# Fitting a minibinder to a DUF1244 protein

A lysine stands out on the surface of this target, the DUF1244 domain-containing protein from Qipengyuania, its positive tip met by acidic side chains of the starting minibinder. The rest of the largely helical site mixes charged, polar and hydrophobic residues. Every structure and binding outcome here comes from computation, and none has been measured.

Target sequence: MDTNTDPLDQLDDAVAAQAFRRLVRHLRHRHDAQNIDLMGLSGFCRNCLADWIIDAGFEGDKLAARELIHGMPQAEWKETRQTPATDEQLARMEASVAKNRVD

Starting binder: SESKEIFRELLEKLVEAAEDGDEDKVMEILEEILEELLKRAKGSKEEIEKFMPSLKIMLDSNDNVDDMERLIEKFMKR

Structure prediction before any mutation:
């Protein structure tokens, strides 16, 4: 008997997929939240989502995955959406990354 | 300065390798950056080794050469 199953593991895949697509589109809309802001707050960002779909079996390369997540080529996102990081953003990202360890 | 130019050149190659999706090359260049930090930074070996995951995560989340250069410069100033 499996007594330690996380209820999230039983969520229907089609439901999880629709929620994921909504998350991705929401993050595209909220491009005012920079990837470095997301990293500083939560330890992951849009590019992490691209890595996660590759980990889950997406058969394209890293640039293709990033284009899928951003809704535009990575170079266009960098040029039109990404802004230079402030010192505060860098410091928050550094502190947040330390929290990602699961030791 | 010579230090700044060395790290800038390595970071430019690093970002290019990441943009190409060449993860083997990314890891090679990260090792070169580690070696240069061990020669030049004032921190302990342990502090320098703990910094490298932050640099990798920065690369994976926000692969901007100028921002990554500032991250290294801030680390080297302690």
């Amino acid at each position: 008997m499996d007594t330690n199953t996380d209820p999230l593991d039983q969520l229907d895949d089609a439901v999880a997929a629709q929620a994921f697509r909504r998350l991705v589109r929401h993050l595209r809309h909220r491009h005012d939240a920079q990837n470095i802001d997301l990293m500083g707050l939560s330890g992951f960002c849009r590019n992490c989502l691209a890595d996660w779909i590759i980990d889950a079996g997406f058969e394209g390369d890293k640039l293709a995955a990033r284009e899928l997540i951003h809704g535009m080529p990575q170079a266009e996102w960098k040029e039109t959406r990404q802004t230079p990081a402030t010192d505060e953003q860098l410091a928050r990202m550094e502190a947040s990354v330390a929290k990602n360890r699961v030791d | 300065s010579e230090s700044k130019e060395i790290f800038r050149e390595l970071l430019e190659k690093l970002v290019e390798a990441a943009e190409d999706g060449d993860e083997d090359k990314v890891m090679e260049i990260l090792e070169e950056i580690l070696e240069e930090l061990l020669k030049r930074a004032k921190g302990s070996k342990e502090e320098i080794e703990k910094f490298m995951p932050s640099l990798k995560i920065m690369l994976d989340s926000n692969d901007n050469v100028d921002d990554m250069e500032r991250l290294i410069e801030k680390f080297m100033k302690r």

That lysine is the target's Lys78, paired with the binder's Glu19 and Asp63. Most other contacts come from binder helices 3 and 4. All mutations are in the binder, and each mutant is built from and compared with the running best, initially the starting design.

## The charged rim and the binder's loops

What does E19N+N64R+R70Y do to the starting design?

Result: The mutant is predicted to bind worse. Binder Asn19 offers target Lys78 a hydrogen bond in place of a salt bridge. Tyr70, in helix 4, still rests on target Leu90 but loses arginine's bonds to Asp87 and the Ala85 backbone. New packing of binder Arg64 on target Pro84 apparently cannot make up for the lost charge pairs.

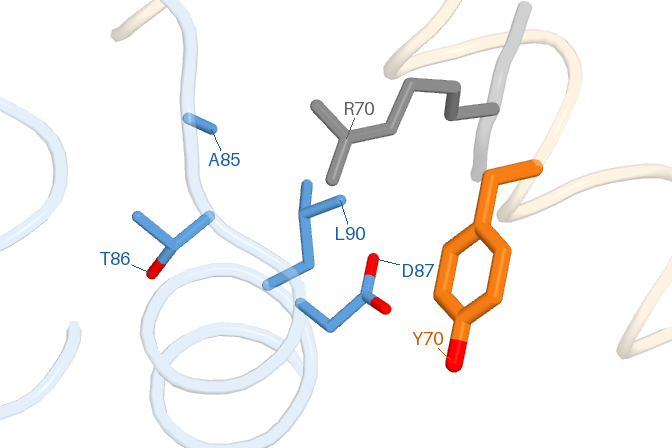
R70Y near target Ala85, Asp87 and Leu90, with the old side chain gray, the new one orange and target residues blue. These views use one predicted model apiece and draw its polar contacts as dashes; some don't hold up in repeat predictions, and the text doesn't count them.

How does A41S, in a binder loop, fare?

Result: Predicted affinity is about the same. Neither alanine nor serine makes steady contact with the target, so the added hydroxyl has no partner there.

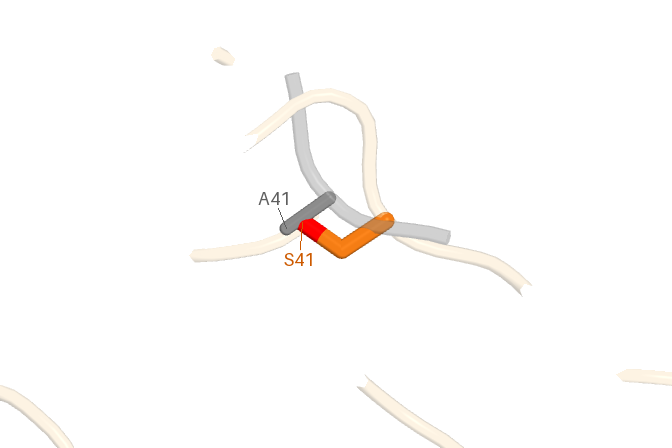
A41S, with no target residue near enough to draw.

What follows from E23A+D60E+R70Q, spanning helices 2 to 4?

Result: This mutant comes out behind in the prediction. It cannot be placed reliably on the target, so only its former contacts are known. Binder Glu23 and Asp60 had paired with target Lys62, and binder Arg70 with target Asp87. Removing or moving those charges could explain the decline, but no single mutation can be blamed.

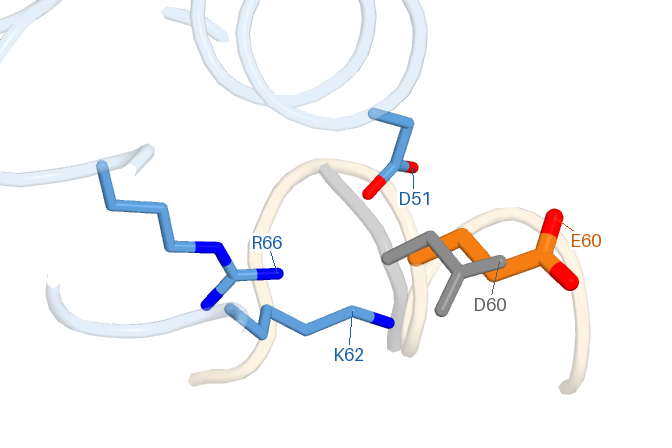
D60E beside target Asp51, Lys62 and Arg66.

What about N64L+R70H?

Result: Predicted affinity falls sharply, and again the binding pose is uncertain. Binder Asn64 had no lasting target partner, which casts suspicion on the loss of Arg70: histidine is shorter and mostly uncharged, a poor match for target Asp87. An effect of leucine on the loop remains possible.

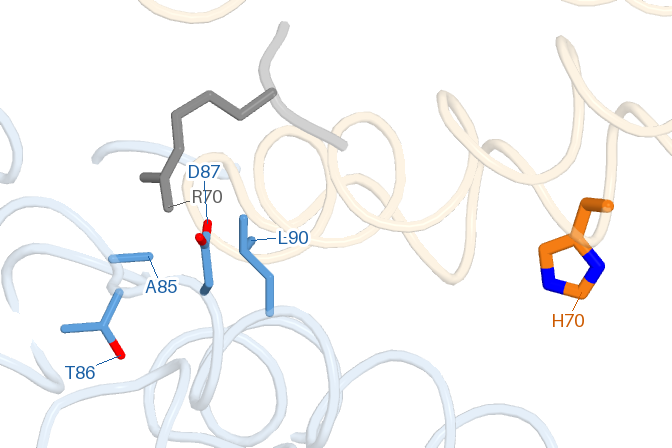
R70H laid onto the earlier design's pose, near target Ala85, Asp87 and Leu90.

What is the effect of V15E+E23K, in helices 1 and 2?

Result: The pair is predicted to bind worse. Binder Glu15 gains a salt bridge to target Lys78, but reversing the charge at position 23 breaks the one to target Lys62. Packing on target Ile36 and Pro84 also slips elsewhere, and the losses seem to outweigh the gain.

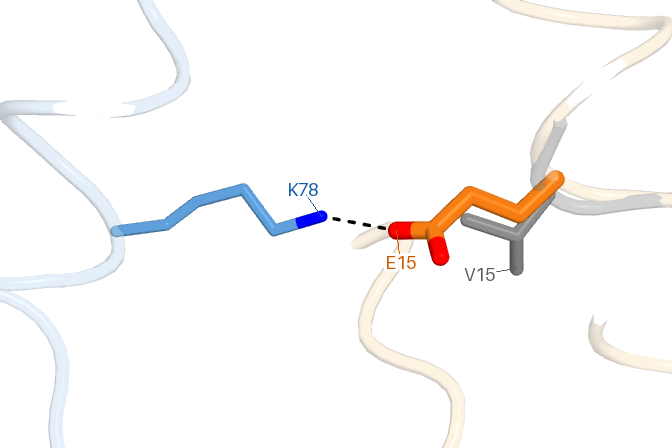
V15E beside target Lys78.

And V15I by itself?

Result: The prediction holds level. Like valine, the slightly larger isoleucine only grazes target Lys78.

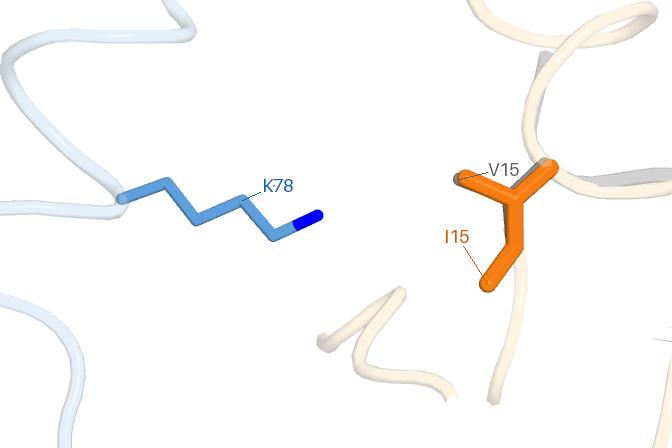
V15I beside target Lys78.

## Helix 3 and its neighbors

How does L59R, in helix 3, compare?

Result: Predicted binding is essentially unchanged. Leucine had no steady target partner, while arginine brings a positive charge near target Lys62 and Arg66. Meanwhile binder Lys56 no longer sits close to Lys62, so one repulsion may simply replace another.

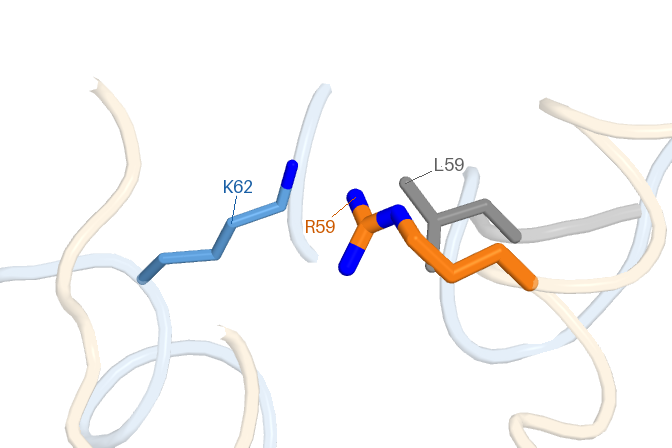
L59R beside target Lys62.

What comes of P53E+S61V, both in helix 3?

Result: Predicted affinity rises, and this mutant becomes the running best. Binder Glu53 forms a salt bridge with target Arg101, where proline had no steady contact. Val61 packs against target Asn35, Ile36 and Met39, which serine scarcely reached or missed. An acid suits the arginine and a small hydrophobe suits that patch, though their separate contributions are unknown.

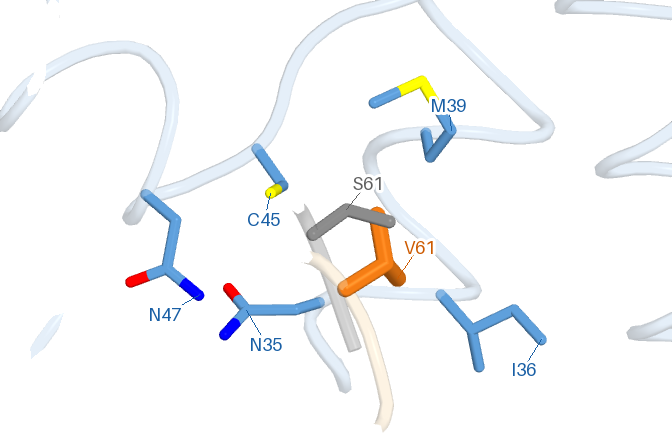
S61V among target Asn35, Ile36, Met39, Cys45 and Asn47.

Where does D20Q+K50M land?

Result: It draws even in the prediction and is not kept. Binder position 20 only brushes target Leu63 either way. Met50 packs on target Arg101 as lysine did and adds a backbone hydrogen bond, with no evident benefit.

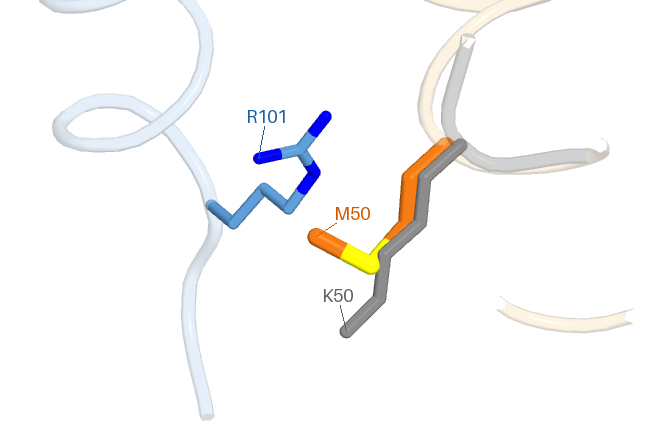
K50M beside target Arg101.

How does K50R+L71K perform?

Result: It is predicted to bind worse. Binder Arg50 loses touch with target Arg101. In helix 4, Lys71 forms a salt bridge with target Glu94 but gives up leucine's packing on Met93 and Glu94, and binder Arg70 comes away from target Leu90. The charge pair may be a poor trade for that close fit.

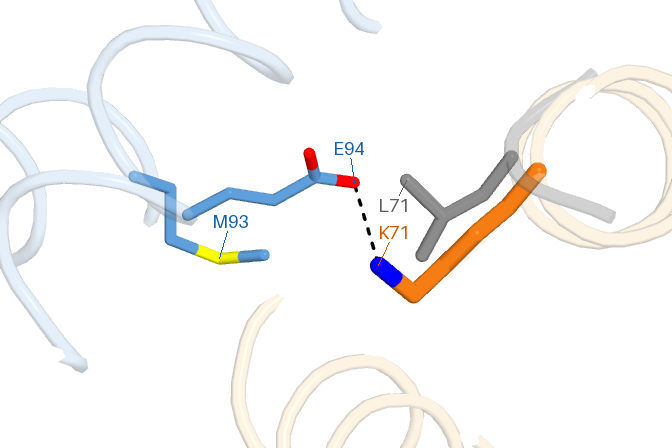
L71K beside target Met93 and Glu94.

What does N64G+K74R bring?

Result: Predicted affinity stays about where it was. Binder loop position 64 remains on the fringe of the interface. Arg74, in helix 4, reaches target Glu94 for a new salt bridge, but exposed charge pairs compete with water and often add little.

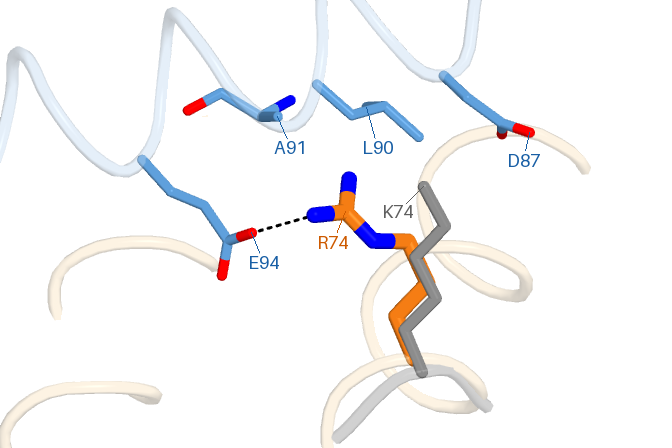
K74R near target Asp87, Leu90, Ala91 and Glu94.

What happens with E23K alone?

Result: The mutant comes out behind in the prediction. Binder Glu23 now only skims target Lys62, and lysine makes no steady contact, so lost contacts explain little. Longer-range electrostatics may be responsible, with a negative charge better suited to this basic region.

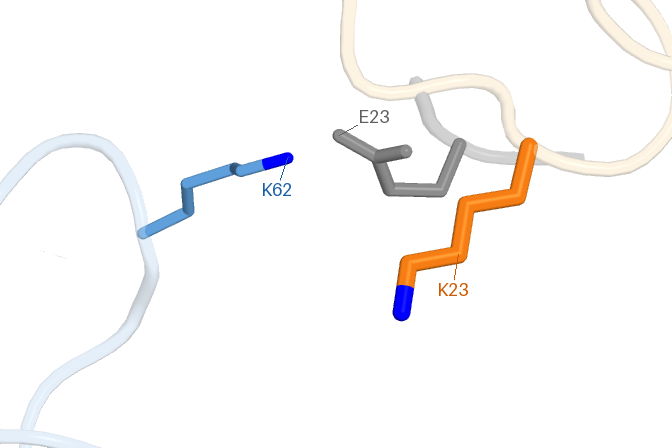
E23K near target Lys62.

How does I57W, in helix 3, turn out?

Result: It is predicted to bind better and takes over as the running best. Binder Trp57 keeps isoleucine's packing on target Met39 and Val97 and extends to Cys48. The broad ring probably covers more of this hydrophobic surface, and as the only mutation it earns the credit.

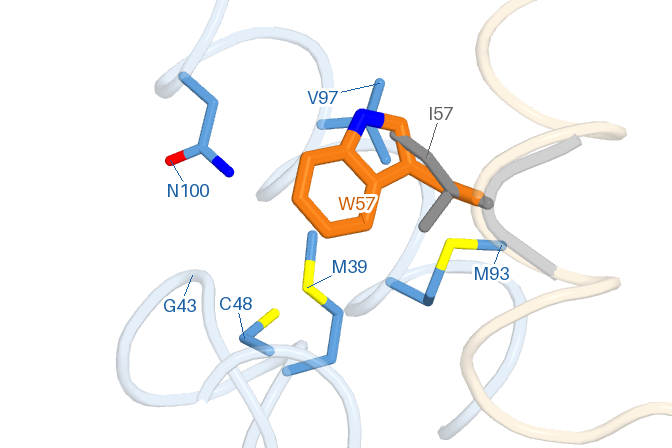
I57W among target Met39, Cys48, Met93, Val97 and Asn100.

## Where helices 3 and 4 meet the target

What is the outcome of E19A+F51V+L71I?

Result: Predicted affinity falls a long way. Binder Ala19 cannot keep the salt bridge to target Lys78, and Val51 loses phenylalanine's faint contact with target Glu94. Ile71 packs on target Leu90 instead of Glu94, while binder Lys50 leaves target Arg101. Both lost charge and altered helix packing could contribute.

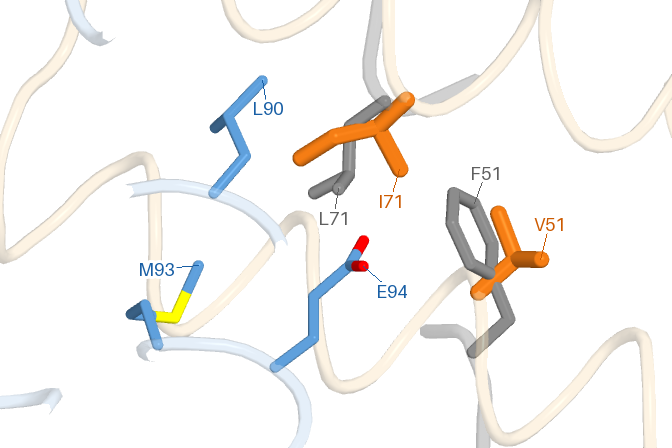
L71I and F51V near target Leu90, Met93 and Glu94.

How about E53W+N62R+L71R?

Result: The mutant lands far behind in the prediction. Binder Trp53 leans on target Arg101 without glutamate's salt bridge. Arg62 adds contacts with target Thr83 and Ala85, and Arg71 pairs with target Glu94. However, binder Asp67 loses its hold on target Pro84 and the Ala85 backbone, suggesting that the bulkier side chains disturb the existing fit.

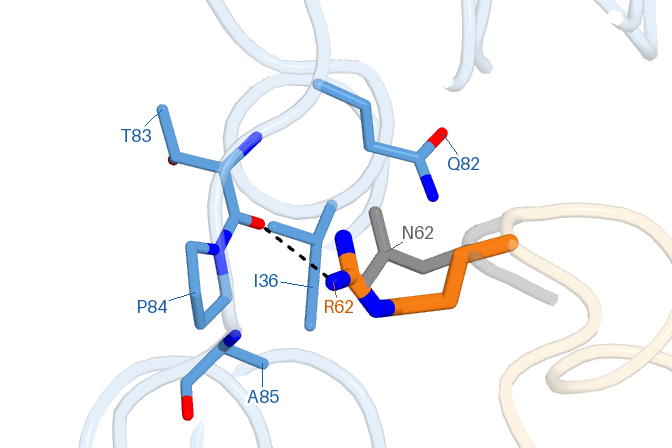
N62R among target Ile36, Gln82, Thr83, Pro84 and Ala85.

What does L71H do on its own?

Result: It is predicted to bind much worse. Binder His71 still lies against target Glu94, but packing is lost elsewhere, between binder Met58 and target Ile36, Arg70 and target Leu90, and Glu53 and target Val97. Leucine's shape and hydrophobicity may help seat both helices, which would fit the setbacks with lysine, isoleucine and arginine too.

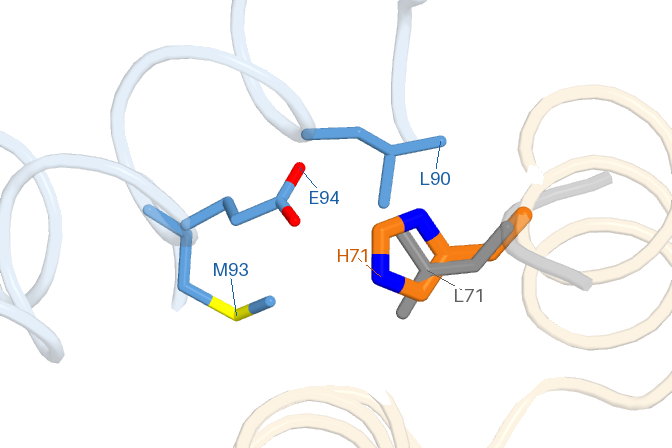
L71H near target Leu90, Met93 and Glu94.

How does M58L+N62S+K74M compare?

Result: This mutant comes out ahead in the prediction and is the new running best. Binder Leu58 keeps methionine's packing on target Leu90 and Met93, though not Ile36. Ser62 trades packing on target Ile36 and Gln82 for a backbone hydrogen bond with Gln82. Met74 settles on target Asp87 and Leu90, where lysine hardly made contact, and binder Trp57 exchanges target Cys48 for Asn100. Fuller hydrophobic cover of Leu90 is a plausible reason, but the credit belongs to the set.

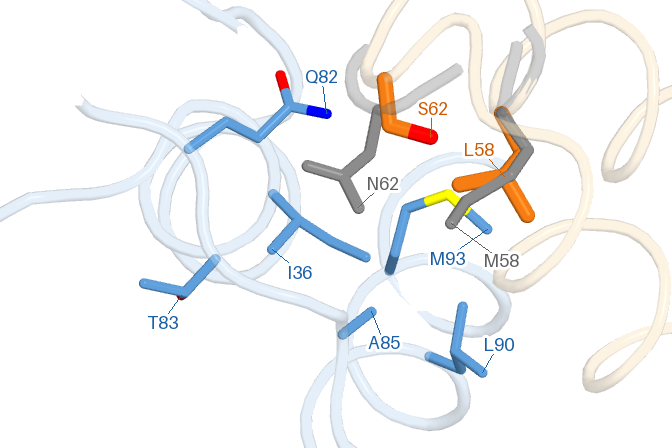
M58L and N62S near target Ile36, Gln82, Ala85, Leu90 and Met93.

## Helices 2 and 3

What is the effect of E35N, in helix 2?

Result: The prediction shows no real change. Binder position 35 has no steady target contact with either side chain, so its charge appears to matter little.

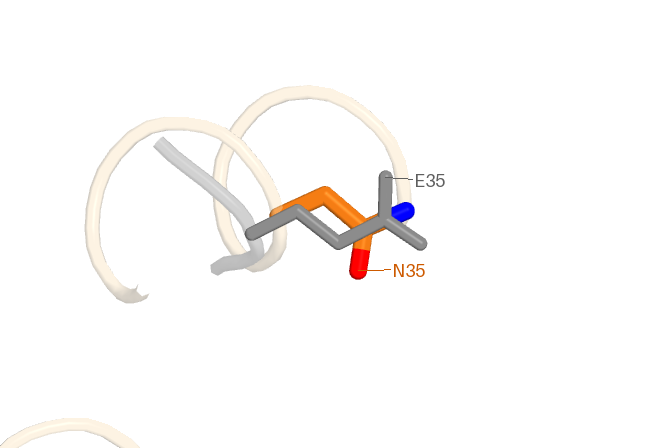
E35N, with no target residue near enough to draw.

What does W57P do in helix 3?

Result: Predicted affinity falls steeply. Binder Pro57 retains contact with target Val97 but loses Met39 and Asn100. Hydrogen bonds from binder Asp60 to target Arg66 and from binder Asp63 to target Gln74 also disappear. Proline removes the large ring and probably distorts the helix as well.

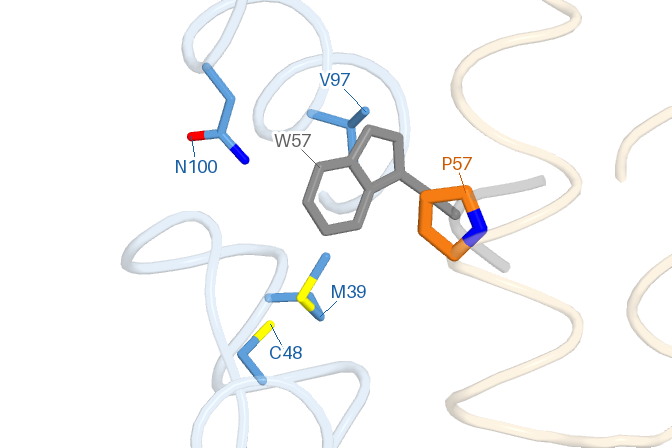
W57P near target Met39, Cys48, Val97 and Asn100.

## What this target wants

The best design overall carries P53E+S61V+I57W+M58L+N62S+K74M. It is predicted to bind far better than the start, with a confidently modelled interface.

Final binder: SESKEIFRELLEKLVEAAEDGDEDKVMEILEEILEELLKRAKGSKEEIEKFMESLKWLLDVSDNVDDMERLIEMFMKR

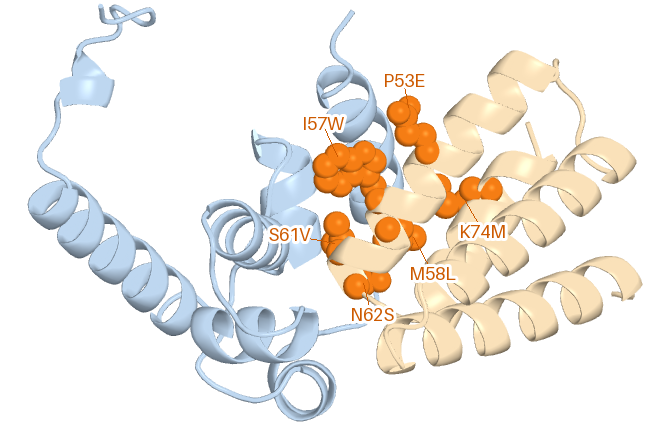
The final complex, with the target pale blue, the binder pale orange and side chains that differ from the start as orange spheres.

The predictions favor a hydrophobic center. Binder position 57 suits a large aromatic across target Met39 and Val97, and position 61 a small hydrophobe against target Ile36 and Met39. Binder Leu58 and Met74 cover target Leu90, while position 71 does best as leucine. Of the improvements, only Trp57 was tested alone.

Around that center, they favor complementary charges: binder Glu19 and Asp63 for target Lys78, Glu53 for target Arg101, Asp60 for target Lys62 and Arg66, and Arg70 for target Asp87. A small polar residue at binder position 62 fits beside target Gln82. Support for these comes from modelled contacts and combined mutations.

In the binder, the predictions argue against proline at 57, lysine at 23, and replacing Leu71 or Arg70. An added salt bridge does not reliably raise predicted affinity, especially when packing is lost with it, and the mutations tried at outlying positions 35 and 41 make little difference.